Mutating a minibinder against a Haloferacales thioredoxin

The target was a thioredoxin family protein from Haloferacales, possibly one domain of a longer chain. Thioredoxins typically exchange disulfides through a pair of cysteines in a conserved WCGPC motif.

The target sequence: MTVRLKDFYADWCGPCKTQDPILEDLEGDYPDVSFEKVNVDEEQDVANQYQVRSLPTVVVENEDGVVDRFVGVTQREDIEDALKQAGA

The starting binder, a 67-residue minibinder: GLEPFRRVREYLLREGGYILADRVFEVARLLRSEGISSLEEAKRKYKESDEIRIVLEKVARIYRRLQ

Backbone model:
Amino acid sequence: MTVRLKDFYADWCGPCKTQDPILEDLEGDYPDVSFEKVNVDEEQDVANQYQVRSLPTVVVENEDGVVDRFVGVTQREDIEDALKQAGA
Amino acid sequence: GLEPFRRVREYLLREGGYILADRVFEVARLLRSEGISSLEEAKRKYKESDEIRIVLEKVARIYRRLQ
Repeated sequence: MTVRLKDFYADWCGPCKTQDPILEDLEGDYPDVSFEKVNVDEEQDVANQYQVRSLPTVVVENEDGVVDRFVGVTQREDIEDALKQAGA
Repeated sequence: GLEPFRRVREYLLREGGYILADRVFEVARLLRSEGISSLEEAKRKYKESDEIRIVLEKVARIYRRLQ
């Protein structure tokens, strides 16, 4: 399975800065997962497609679709569980 | 006043920019609670690296386009 993580953020989002190091640590441990940052002010269509309405939002997906989504600062354990569920 | 914030929020809602629209509303509400009555007054309070200043600059840029 091709596993992807989308990190929806904006430059004005303080809590997004708290989320960043958590995702950076995960990315280091999951080199086969595609970590994509989505700036919602620049990619409004993508944010709307995923129905993202608050920040930060993390979406874990694979070829079958969205596996899980997390609204608000989310700890490593919960995201890691979703990555494994997606096939990582 | 803070009319630029209302105008920019209405524009963003029409264009599908819901996340920024909500943030613009929140910032306008904060400014009113602090007795700040204009975009220029707000820019003097919030420095360039401040997350609120980023929103103020986006409001100013969009509002100019609406004129």

The site lay around that motif. The target presented D11, W12 and C13 in a loop, with G14 and P15 in the following helix. Nearby were the loop residues V40 and D41, the helical Q44 and N48, and another loop running through V52, R53, S54 and L55.

At the start, the binder's I19, L20 and R23 in helix 2, and E51, I54, V55 and K58 in helix 4, all touched the target's W12. Binder G16 made a backbone hydrogen bond to target N48, and binder Y18 rested against N48 and R53.

Every structure and every effect on binding described here came from a model's prediction and assessment of the interface, and none was measured. Each candidate was made from, and compared with, the best design up to that point, called the parent sequence.

1. The first candidate carried L20→N, and predicted affinity fell sharply. In the parent sequence, this helix 2 leucine lay against the target's W12. With asparagine, the model could no longer place the binder with confidence. A small polar amide was probably a poor substitute for a hydrocarbon side chain beside the tryptophan ring.

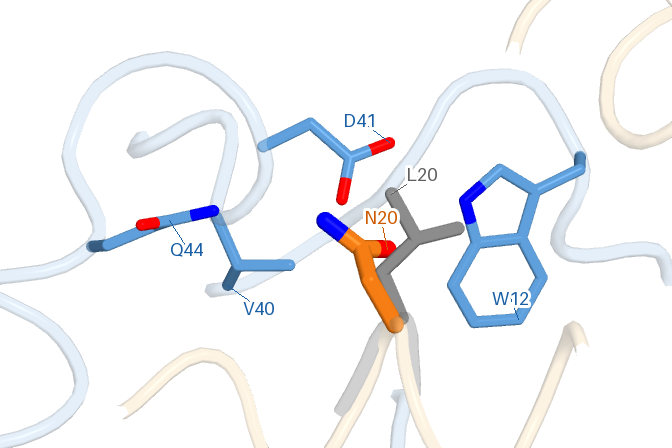
L20→N laid onto the parent's pose near target W12, V40, D41 and Q44, with the old side chain gray, the new one orange and target residues blue. These views use one predicted model apiece and draw its polar contacts as dashes; only those that persist from model to model count as bonds in the text.

2. K58→Y, in helix 4, was far inferior by the computed score. The lysine had done two jobs, leaning on target W12 and forming a salt bridge with target D41. Tyrosine offered a ring but no positive charge, and no reliable pose emerged. Losing the charge pair was a plausible cause, though the added bulk may also have mattered.

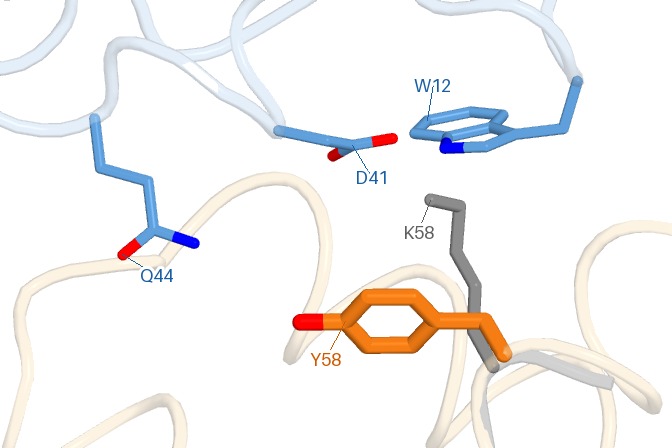
K58→Y with target W12, D41 and Q44.

3. With E51→K, predicted affinity dropped steeply. This helix 4 glutamate had sat against the target's W12 and G14, and the lysine variant had no dependable pose. Reversing the charge near the target's K17 may have introduced repulsion.

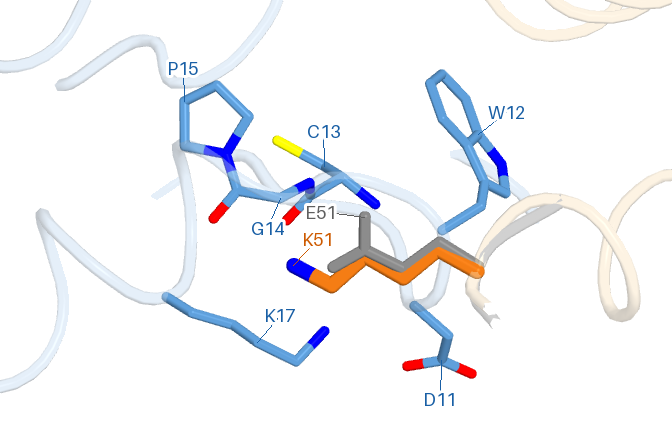
E51→K laid onto the parent's pose, near target W12, G14 and K17.

4. At the same position, E51→W also ranked far below the parent sequence in the prediction. The glutamate's contacts with target W12 and G14 gave way to an uncertain placement. Since both a positive side chain and a large aromatic one had fared badly, I would infer that the carboxylate itself was useful.

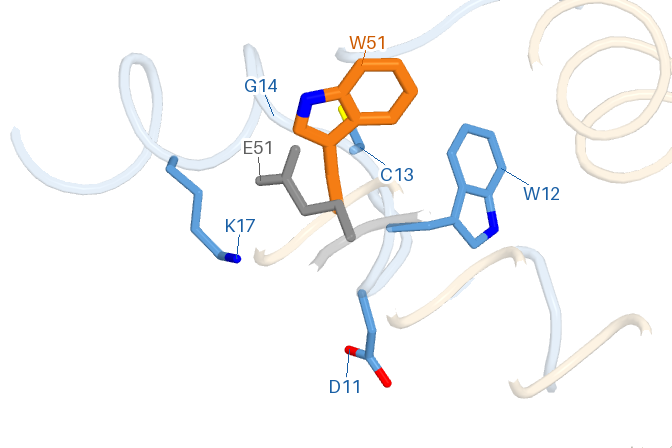
E51→W with target D11, W12, C13, G14 and K17.

5. L20→Y brought a large fall in predicted affinity. Tyrosine might seem a natural partner for the target's W12, which the leucine had touched, but the model found no convincing arrangement of the complex. The position perhaps lacked room for a rigid ring tipped with a hydroxyl.

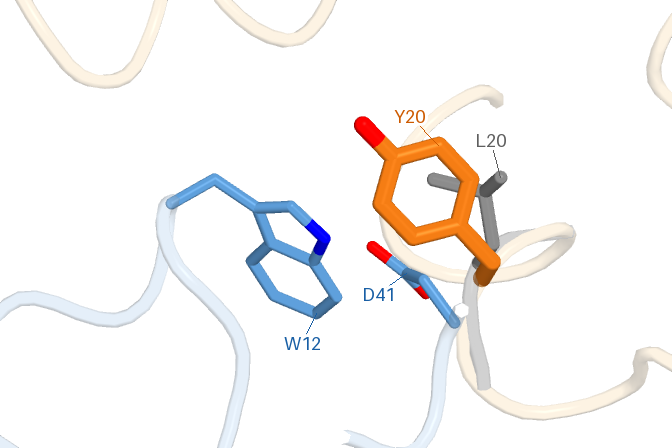
L20→Y laid onto the parent's pose, beside target W12 and D41.

6. The candidate with R23→L was much inferior by the modelled score. The helix 2 arginine had lain against target W12, and without it the pose became unreliable. Arginine can lay its long chain and flat, charged tip over an aromatic ring, and leucine presumably lacked the reach or the charge to replace it.

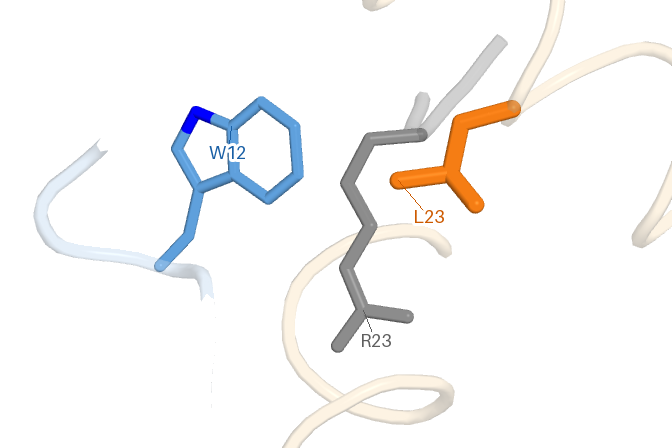
R23→L beside target W12.

7. Y18→F left predicted affinity about level. In helix 2, phenylalanine rested on the target's N48 and R53 just as tyrosine had, which suggested that the hydroxyl contributed little. With no clear gain, the starting design remained the parent sequence.

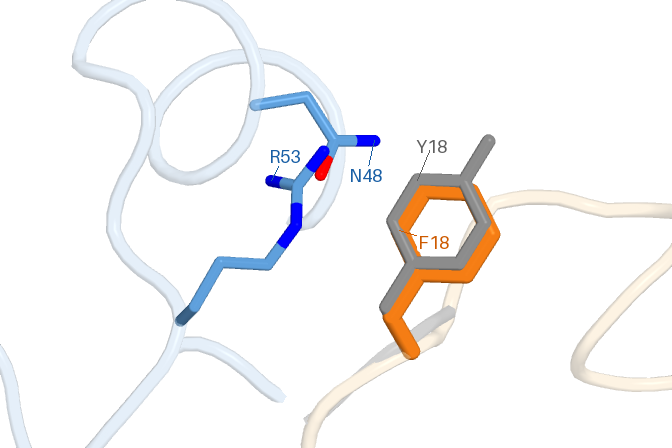
Y18→F with target N48 and R53.

8. G17→F raised predicted affinity by a wide margin. The glycine, in the loop between helices 1 and 2, had only grazed the target's Q44. Phenylalanine settled against both D41 and Q44, and binder E15 gained a backbone hydrogen bond to Q44. The ring probably covered surface that glycine had left open, and it may have steadied the loop as well. This candidate became the parent sequence.

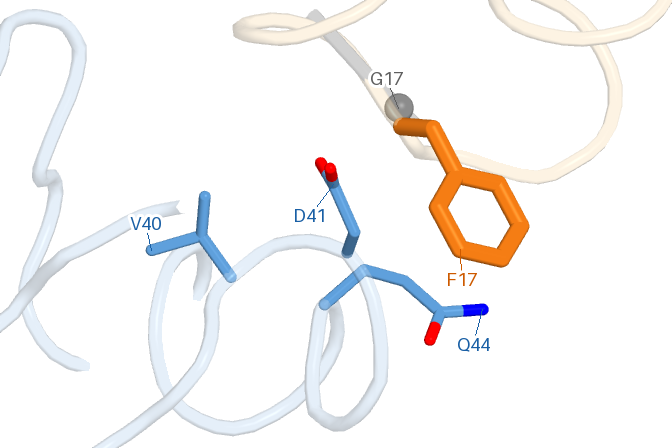
G17→F with target V40, D41 and Q44.

9. L20→I was plainly inferior by the computed score. In the new parent sequence, leucine touched both W12 and D41 of the target, whereas isoleucine kept only W12. Binder F17 gained a backbone hydrogen bond to Q44 but lost its contact with D41, and binder K58 came away from W12. The two side chains are isomers, so shape was the likely issue: branching closer to the backbone seemed to disturb the neighbors.

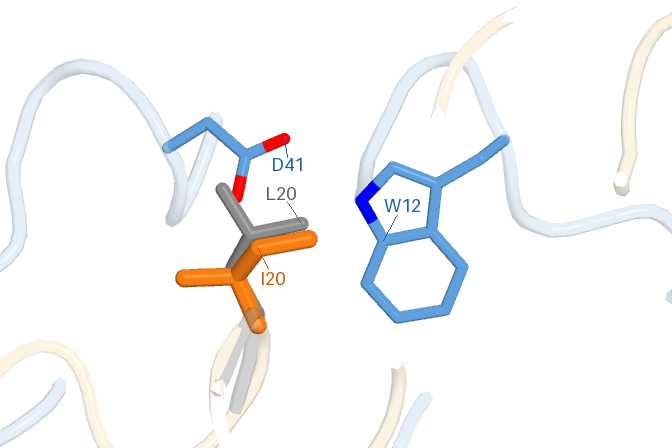
L20→I beside target W12 and D41.

10. The reverse swap next door, I19→L, made no appreciable difference to predicted affinity. Isoleucine reached into a largely hydrophobic patch formed by the target's W12, V40, V52, R53 and L55. Leucine kept all of these and added S54, so the patch appeared to accept either shape. The mutation was not carried forward.

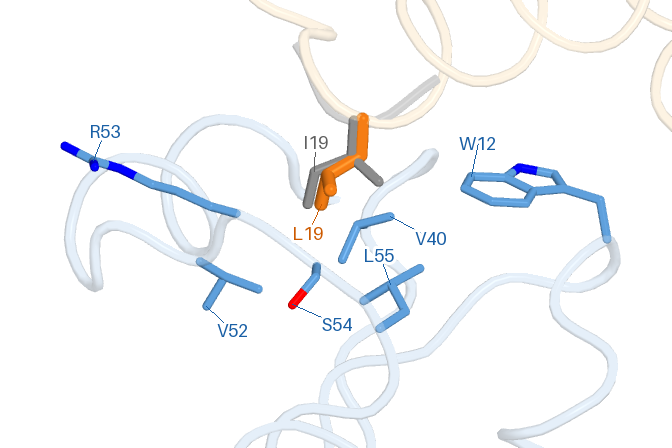
I19→L among target W12, V40, V52, R53, S54 and L55.

11. R32→Q was about even with the parent sequence by the modelled score. Neither side chain at this helix 2 position made a lasting contact with the target, so removing the charge had little at the interface to affect. Arginine stayed.

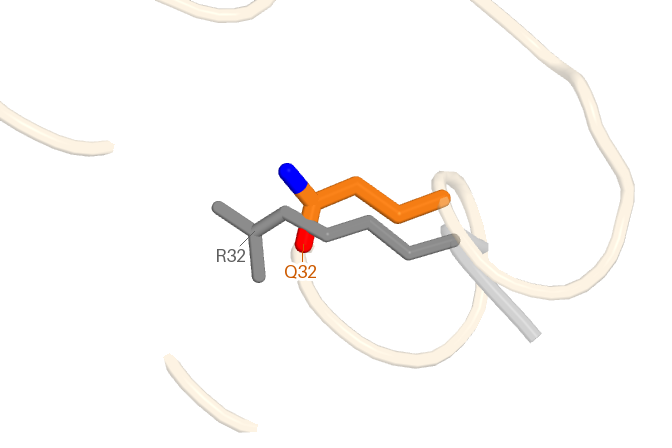
R32→Q, with no target residue near enough to be drawn.

12. After E15→R, predicted affinity held roughly steady. The glutamate in helix 1 had a backbone hydrogen bond with target Q44, while arginine merely brushed that residue. This suggested that neither the bond nor the negative charge was decisive, and the parent sequence was retained.

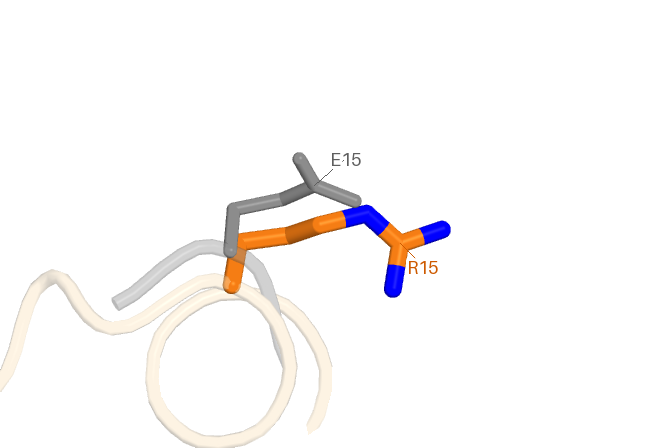
E15→R, with no target residue close enough to appear.

13. R23→V sent predicted affinity far down. Valine still touched the target's W12, as arginine had, but binder L20 lost its contact with D41 and binder E51 lost its contact with W12. Simply touching the tryptophan was evidently not enough. Together with the leucine result, this pointed to arginine's length or charge as a support for the surrounding interface.

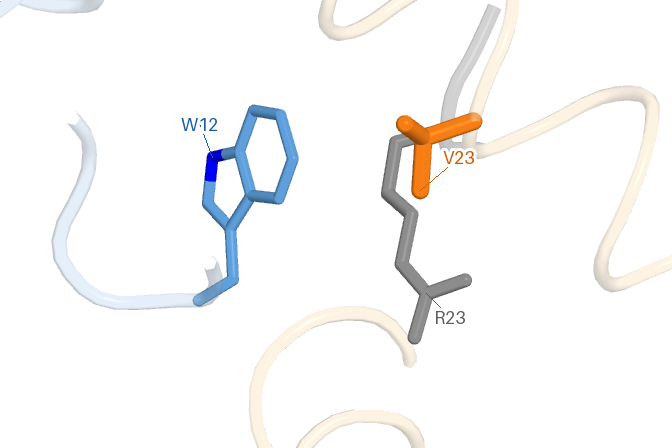
R23→V beside target W12.

14. The F17→L candidate was far inferior by the computed score. Leucine in the binder's loop kept the contact with target Q44 but not with D41, and the backbone hydrogen bond from binder E15 to Q44 disappeared. Hydrophobicity alone seemed insufficient here. The broad, flat ring was probably what allowed one side chain to span both target residues.

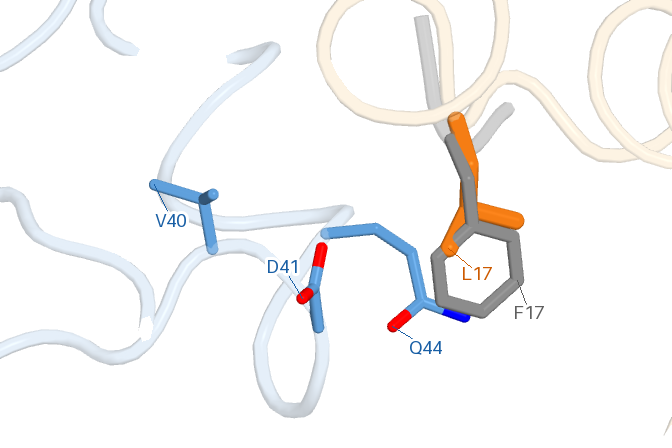
F17→L with target V40, D41 and Q44.

15. Y18→L produced essentially no change in predicted affinity. Leucine stayed against the target's R53 and gave up the contact with N48. Unlike its neighbor at 17, binder position 18 apparently did not need a ring. Tyrosine was kept, since leucine offered no clear advantage.

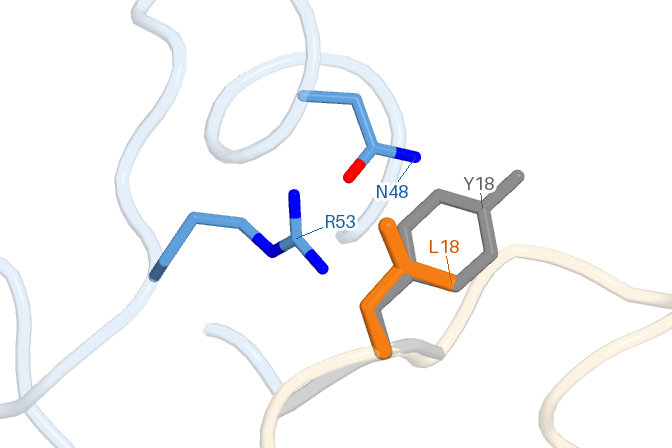
Y18→L with target N48 and R53.

16. Predicted affinity fell heavily with L20→H. Leucine had fitted between the target's W12 and D41, and with histidine the binder had no trustworthy pose. Asparagine, tyrosine, isoleucine and histidine had all done worse than leucine, which suggested a tight space selecting for both nonpolar character and a particular shape.

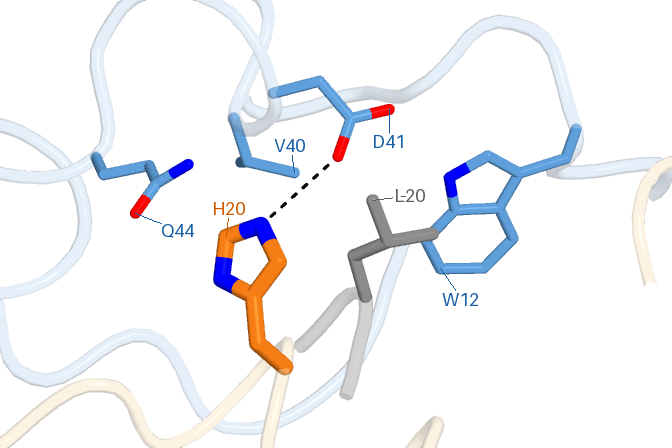
L20→H near target W12, V40, D41 and Q44.

17. E51→L proved far inferior by the modelled score. In this parent sequence, the glutamate lay against target W12 and formed a salt bridge with target K17. Leucine could not make that charge pair, and the model could not settle on a pose. Its moderate size made bulk a less likely explanation and strengthened the case for an acidic group here.

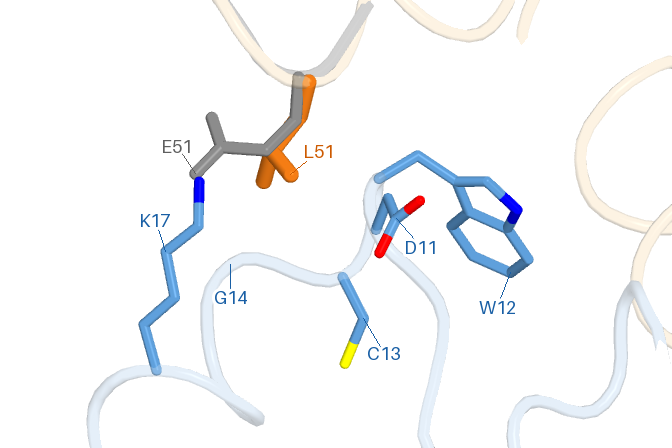
E51→L laid onto the parent's pose, near target W12, G14 and K17.

18. With V55→P, predicted affinity rose substantially. Proline in helix 4 touched the target's W12, as valine had. Binder K58 gained close contact with D41, while both K58 and E51 came off W12. Proline often disrupts helices, but its ring can sit well against a tryptophan, and a local backbone adjustment may have improved the fit. The contacts alone did not explain the size of the gain. This candidate became the parent sequence.

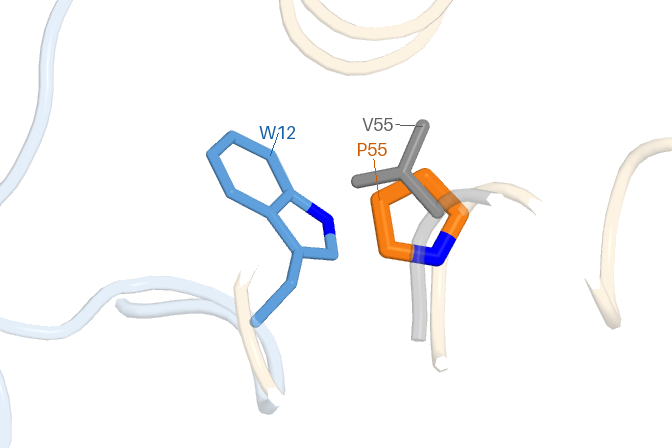
V55→P beside target W12.

19. E15→N was on a par with the parent sequence by the computed score. Asparagine preserved the backbone hydrogen bond with target Q44. Acidic, basic and neutral side chains had now performed similarly at this helix 1 position, so their identity seemed to matter little. The mutation was not adopted.

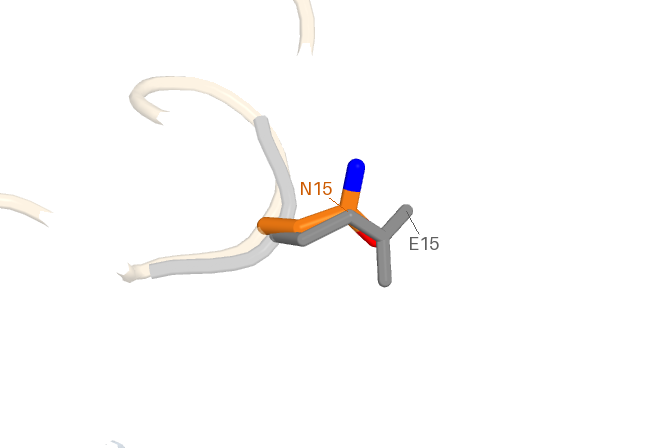
E15→N, with no target residue near enough to be shown.

The best design overall was therefore candidate 18, carrying G17→F/V55→P. It was far superior to the starting binder by the computed score, and its interface was predicted with confidence.

The final sequence: GLEPFRRVREYLLREGFYILADRVFEVARLLRSEGISSLEEAKRKYKESDEIRIPLEKVARIYRRLQ

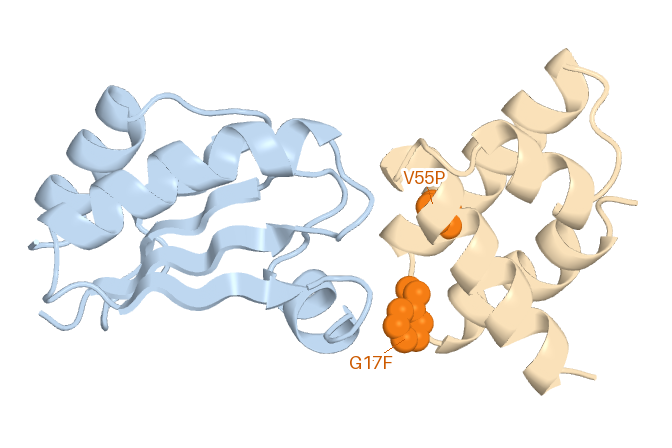
The whole final complex, with the target pale blue, the binder pale orange and the side chains changed by G17→F/V55→P as orange spheres.

So what did this target want from a binder? The predictions favored enclosing its W12, which in the final model was met by the binder's I19, R23, I54 and P55. Position 19 accepted isoleucine or leucine in the adjoining hydrophobic patch, position 23 preferred arginine to shorter aliphatic residues, and position 55 did much better with proline than with valine.

Around the target's D41 and Q44, the predictions favored phenylalanine at binder position 17, leucine at 20 and lysine at 58, the last forming a salt bridge with D41. Beside the cysteine motif they favored glutamate at binder position 51, which ended up hydrogen bonded to the backbone of target G14. Binder I54 also touched D11, G16 made a backbone hydrogen bond to N48, and D22 formed a salt bridge with R53, although none of these three positions was varied.

Binder positions 15, 18 and 32 tolerated the substitutions tried. The changes to avoid, according to the predictions, were giving up the native charges at 23, 51 or 58, trading the ring at 17 for a smaller side chain, and putting a polar, aromatic or differently branched residue in place of the leucine at 20.